# Fitting a minibinder to the helical face of a DA1 protein-like protein

The surface this binder covered on its target, a DA1 protein-like protein, was mostly helical, with aromatic and aliphatic side chains lying among polar and charged ones. All structures and binding outcomes here were computed, and none came from an experiment.

Target sequence: MYSFLMNGYLWSVVFVNEHSSKLIDQTNTYRVATTDPEDLCIYLSSALCGDFLLKVLKHELAHCVIFSYNLIRDIHYYTHKDLWIEAEESVCNFIANYGDEIIFLAKDIQKNLARR

Starting minibinder, 93 residues: NEFKFDEYFHGFDEIEDVENEDGEEEVKFPGGSVLSADKYDKMESMLEDIAKSPSPDKFYDFFRELFKLKPDVIQFFFRMIIAIYLFHNFPLN

Predicted structure:
Amino acid sequence: MYSFLMNGYLWSVVFVNEHSSKLIDQTNTYRVATTDPEDLCIYLSSALCGDFLLKVLKHELAHCVIFSYNLIRDIHYYTHKDLWIEAEESVCNFIANYGDEIIFLAKDIQKNLARR
Amino acid sequence: NEFKFDEYFHGFDEIEDVENEDGEEEVKFPGGSVLSADKYDKMESMLEDIAKSPSPDKFYDFFRELFKLKPDVIQFFFRMIIAIYLFHNFPLN
Repeated sequence: MYSFLMNGYLWSVVFVNEHSSKLIDQTNTYRVATTDPEDLCIYLSSALCGDFLLKVLKHELAHCVIFSYNLIRDIHYYTHKDLWIEAEESVCNFIANYGDEIIFLAKDIQKNLARR
Repeated sequence: NEFKFDEYFHGFDEIEDVENEDGEEEVKFPGGSVLSADKYDKMESMLEDIAKSPSPDKFYDFFRELFKLKPDVIQFFFRMIIAIYLFHNFPLN
């Protein structure tokens, strides 16, 4: 089990069996991972590994950012409630993409600049 | 619809216009950090320009300036970026 602090919240990363109820999302769909703000946990299927695990983890960490910094208030304020789930997922992908850009900040935002 | 922060953005009630000891106008952020009003206006104008005509160079310039700032200021401007994103990708109309 791994733990980290984000804006005063202590999150845990927990691997679970691929059939665990912790991998069922709010639409009653099995996922390879879930982020649960009530538990302050990221739950990951134990079947995840390699580059795919990294991709999944970046997406779930973006959900942690949305909760920990209360960005859900902005998502809910600016979008229709029928689109709140879709909007959160879209913002998570936006955050994850900028996270990659920050990692290469001194250098690579570069792949975007090189394509000018 | 044309994007305008003063018509769309909800986060302005979290910042405060103040004056320093020399009478110069500043913007105070939720964590106590301040920016000069001129610097604040420049950052907001960079974001409005990005909203009108995005390009990699404009994003690079904005983030380079943004990451020099204090965490509470960074969070405020990040909320502005999220608002622009939602305006264009999830329009209410």

The binder met this surface with its second and third helices and a loop near each end. Each mutant carried one or more swaps and was compared with the parent, the best design up to that point.

## 1. R79V

R79V replaced a third-helix arginine that formed a salt bridge with target Asp74 but also lay near the like charge of target Arg73. Introduced into the binder, the swap gave a severely compromised predicted affinity.

The mutant could not be placed reliably on the target. Losing the salt bridge probably cost more than any relief from repulsion repaid.

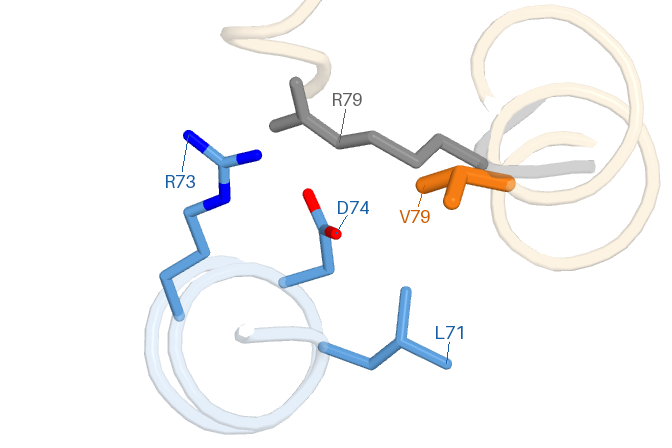
R79V overlaid on the parent's pose, with the old side chain in gray, the new one in orange, and target Leu71, Arg73 and Asp74 in blue. In every panel, a dashed line is a polar contact in that particular model; only those that persist from model to model count as bonds in the text.

## 2. P56L, F59Q and A83S

Binder Pro56 had no consistent partner, while Phe59 rested against target Tyr98 and Ala83 against target Tyr78. Here is what P56L, F59Q and A83S did together: they lowered predicted affinity sharply.

No dependable complex emerged. Putting polar groups where nonpolar ones had met tyrosine rings may have hurt, but the blame could not be divided among the swaps.

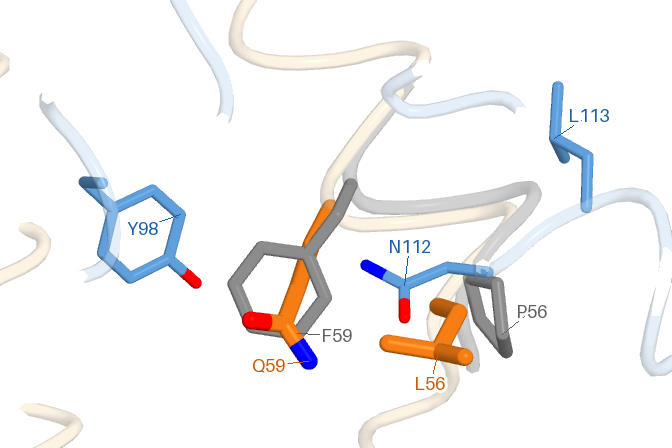
F59Q and P56L overlaid on the parent's pose, with target Tyr98, Asn112 and Leu113.

## 3. P56E, R79D and F90R

The binder was altered by P56E, R79D and F90R. Pro56 had been free of lasting contacts, Arg79 had paired with target Asp74, and Phe90, in the C-terminal loop, had lain across target Thr79, Leu83, Glu86, Ala87 and Ser90. The modelled grip was greatly loosened.

The binding geometry became uncertain. Aspartate would be expected to repel target Asp74, and arginine is a poor substitute for a packed phenyl ring, though neither effect was isolated.

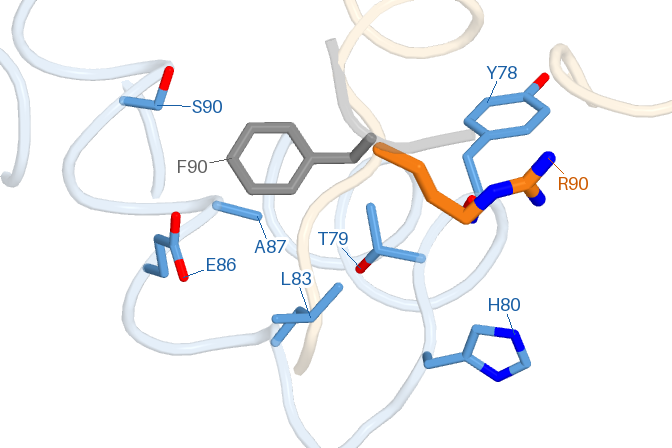
F90R overlaid on the parent's pose, with target residues including Thr79, Leu83, Glu86, Ala87 and Ser90.

## 4. Y85Q, F90V and L92N

Binder Tyr85 hydrogen-bonded to target Ser90 and leaned on Val91 and Phe94. Binder Phe90 covered the neighbouring patch, and Leu92 met target Thr79 and His80, with a backbone hydrogen bond to the latter. Together, Y85Q, F90V and L92N raised a flag for a large predicted loss of affinity.

The new contacts could not be read with confidence. All three swaps removed nonpolar surface, which plausibly unseated this end of the binder.

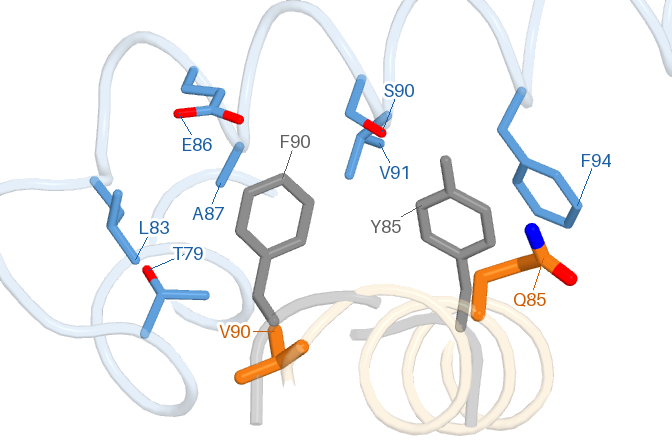
Y85Q and F90V overlaid on the parent's pose, with target residues including Leu83, Ala87, Ser90, Val91 and Phe94.

## 5. P56V

P56V changed only the second-helix proline, which had no regular contact with the target. On its own, the swap gave a lower computed affinity.

The mutant's placement was unreliable, and the contacts did not explain the loss. Proline restricts the backbone, so it may have helped set the local shape of the binder.

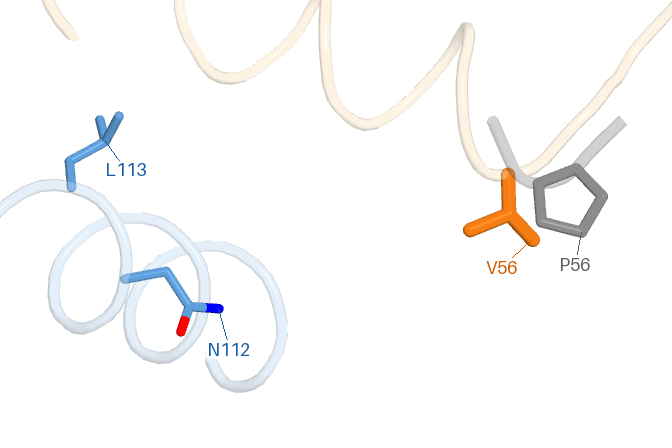
P56V, shown with target Asn112 and Leu113.

## 6. F9Y, E44M and Q75R

Binder Phe9 only grazed target Tyr78, Glu44 in the first helix had no steady partner, and Gln75 in the third lay against target Tyr69. What F9Y, E44M and Q75R did was raise predicted affinity greatly, and this mutant became the parent.

Arg75 kept the contact with target Tyr69 and added a hydrogen bond to its backbone, while Tyr9 and Met44 were no more engaged than their predecessors. Elsewhere, binder Tyr8 gained a backbone hydrogen bond to target Tyr78, Pro56 reached target Tyr98, and Phe59 reached target Phe94. Target Arg73 lost both its salt bridge with binder Glu14 and its closeness to binder Arg79.

Arginine is a long hydrogen-bond donor, well suited to reaching a backbone carbonyl, but Q75R was never tested alone and the credit belonged to the set.

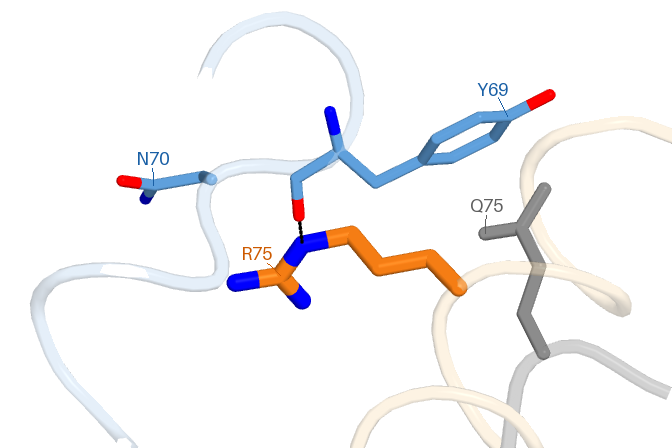
Q75R, shown with target Tyr69 and Asn70.

## 7. H10L

H10L altered the binder's N-terminal loop, where His10 hydrogen-bonded to target Tyr77 and nestled against both that ring and target Tyr78. The predicted hold on the target became much looser.

No trustworthy arrangement was found. Leucine has neither a flat ring nor a side chain able to hydrogen-bond, and this tyrosine pair may have favored both.

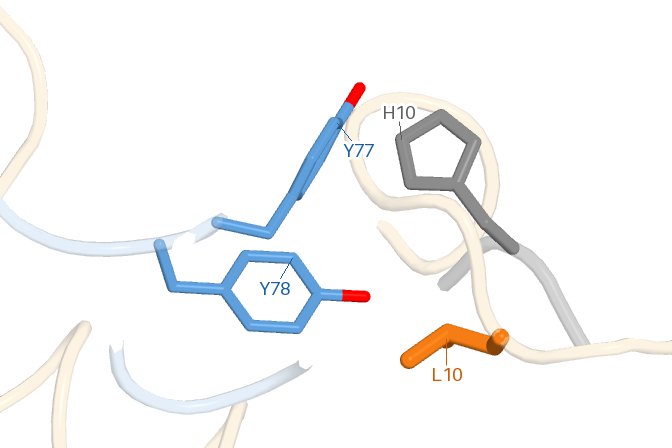
H10L overlaid on the parent's pose, with target Tyr77 and Tyr78.

## 8. Y85L

Y85L replaced the third-helix tyrosine that now hydrogen-bonded to both the side chain and backbone of target Ser90 while touching Val91 and Phe94. The prediction flagged a large drop in affinity.

The complex was left poorly defined. Hydrophobicity alone was apparently not enough here, since leucine lacks the ring's reach and the hydroxyl.

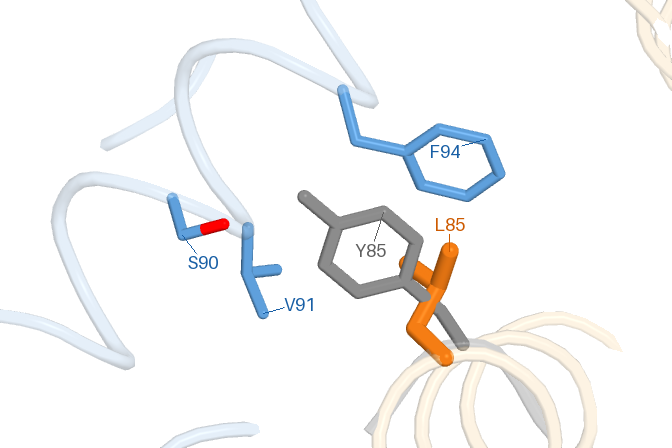
Y85L overlaid on the parent's pose, with target Ser90, Val91 and Phe94.

## 9. R79I

R79I removed the arginine that, in this parent, lay against target Asp74 and formed a salt bridge with it. Once the swap was introduced, expected affinity was badly compromised.

The mutant had no clear seat on the target. A larger hydrophobic residue failed as valine had, suggesting that the position needed its positive charge.

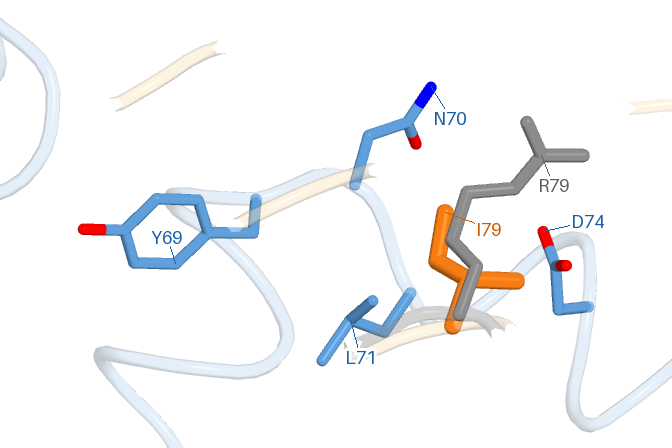
R79I overlaid on the parent's pose, with target Tyr69, Asn70, Leu71 and Asp74.

## 10. R79G

R79G took away that same partner of target Asp74 and left no side chain. Here is what it did: it cut computed affinity steeply.

Again the docking was uncertain. Glycine, valine, isoleucine and aspartate all lack the positive charge and all favor helices less than arginine does, so both properties may have mattered.

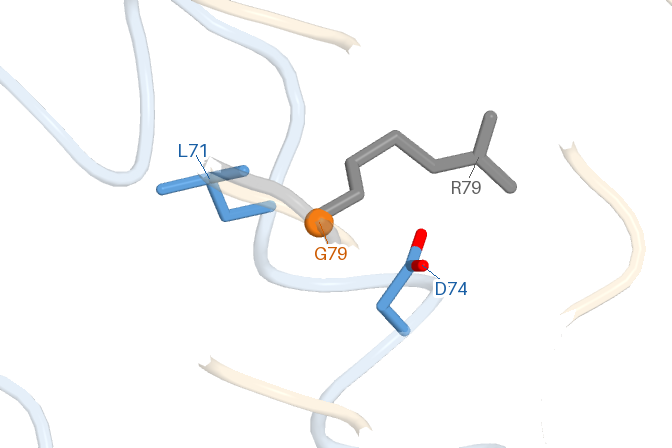
R79G overlaid on the parent's pose, with target Leu71 and Asp74.

## 11. I74K

The binder's third helix was altered by I74K, at an isoleucine that touched target Tyr69. Its modelled grip was thereby tightened, and the swap was carried forward.

Lys74 still lay against target Tyr69 and now hydrogen-bonded to it. Its methylene groups probably stood in for isoleucine, while its amine suited the polar part of the tyrosine.

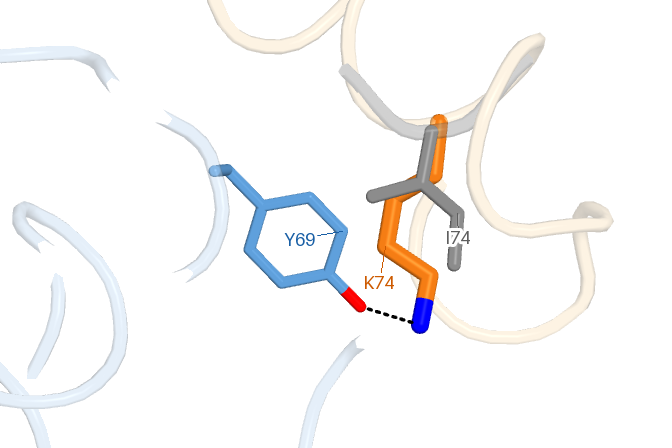
I74K, shown with target Tyr69.

## 12. P56Y

P56Y replaced a proline that by now rested against target Tyr98. The flag on this swap was a predicted loss of affinity.

Tyr56 touched the same target residue, so the contacts offered no explanation. As with valine, losing proline's backbone constraint was a possible cause.

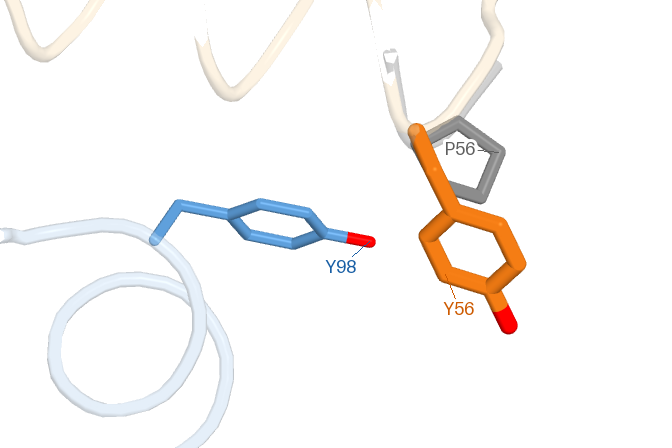
P56Y, shown with target Tyr98.

## 13. R75P

R75P replaced the arginine that lay along target Tyr69 and hydrogen-bonded to the backbone of Tyr69 and Asn70. Introduced into the parent, it gave a far weaker predicted affinity.

No credible bound structure resulted. Proline cannot donate those hydrogen bonds, and it may also have distorted the third helix.

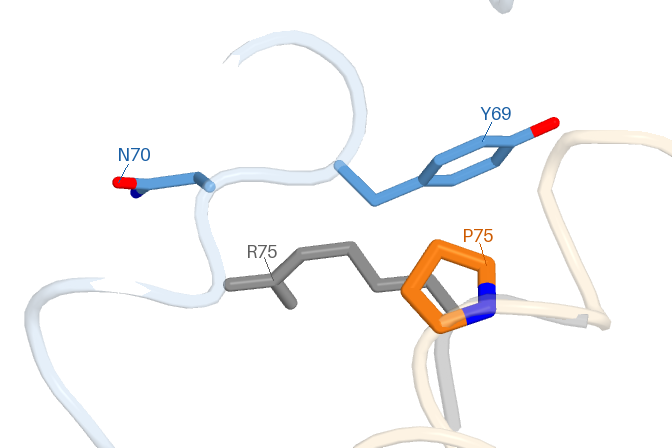
R75P overlaid on the parent's pose, with target Tyr69 and Asn70.

## 14. P71L, Y85Q and L92W

Binder Pro71 brushed target Asn7 and Tyr69, Tyr85 held target Ser90, Val91 and Phe94, and Leu92 in this parent met target Tyr78. The effect of P71L, Y85Q and L92W was to lower predicted affinity drastically.

The mutant's position could not be pinned down. Given the result for Y85L, losing Tyr85 might have been enough, although the other swaps could have contributed.

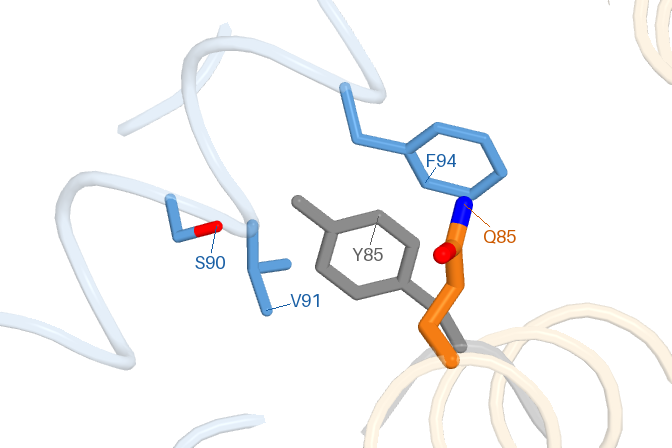
Y85Q overlaid on the parent's pose, with target Ser90, Val91 and Phe94.

## 15. L86F

L86F altered a third-helix leucine tucked among target Ile75, Tyr78, Thr79 and Val91. The binder's computed grip slackened greatly.

There was no reliable complex to inspect. The site was largely hydrophobic, so shape was the likelier problem, with a rigid ring too bulky for the space leucine had filled.

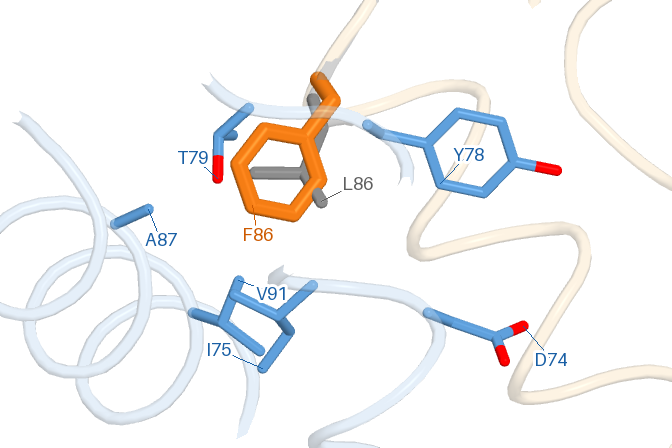
L86F overlaid on the parent's pose, with target residues including Ile75, Tyr78, Thr79 and Val91.

## 16. F78Y

F78Y added a hydroxyl to binder Phe78, a third-helix ring seated against target Val65, Leu71 and Ile95. The prediction flagged a gain in affinity, and the swap was kept.

Binder Tyr78 touched target Val65, Tyr69 and Leu71 and hydrogen-bonded to target Glu101. Binder Phe67 picked up a contact with target Asp100, while Lys74 lost its hydrogen bond to target Tyr69. The gain probably came from keeping the ring packed while its hydroxyl reached a nearby carboxylate.

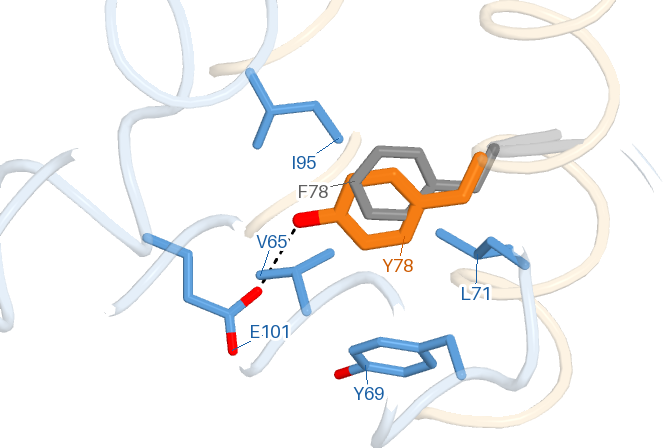
F78Y, shown with target Val65, Tyr69, Leu71, Ile95 and Glu101.

## The best design and what the target favored

The best design carried F9Y, E44M, I74K, Q75R and F78Y. It was predicted to bind far better than the starting binder, through a confidently modelled interface in which Lys74 also formed a salt bridge with target Glu101.

Final sequence: NEFKFDEYYHGFDEIEDVENEDGEEEVKFPGGSVLSADKYDKMMSMLEDIAKSPSPDKFYDFFRELFKLKPDVKRFFYRMIIAIYLFHNFPLN

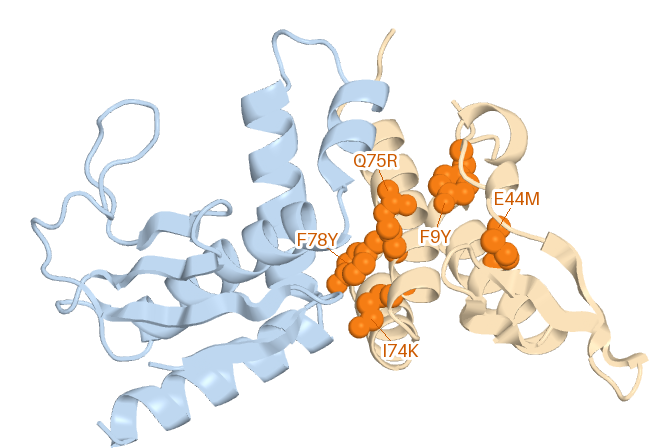
The final complex, with the target in pale blue, the binder in pale orange, and side chains that differ from the start as orange spheres.

The predictions favored a third helix that combined close packing with well-placed polar groups. That meant tyrosines at binder positions 78 and 85, their rings on hydrophobic surface and their hydroxyls directed at target Glu101 and Ser90, and a leucine at 86, with Ile81, Ile82 and Ala83 filling in between. They also favored long, positive side chains: lysine at 74 by target Tyr69 and Glu101, arginine at 79 for target Asp74, and, less cleanly established, arginine at 75 for the backbone of target Tyr69.

Around that helix, the favored design kept Pro56, Phe59, Tyr60 and Phe63 against target Tyr98, His10 against target Tyr77, and Phe90 and Leu92 over the patch around target Thr79, though of these only Pro56 and His10 were tested singly. The predictions argued against trading binder His10, Arg79 or Tyr85 for aliphatic residues, enlarging Leu86 to a ring, replacing Pro56, or putting proline at position 75.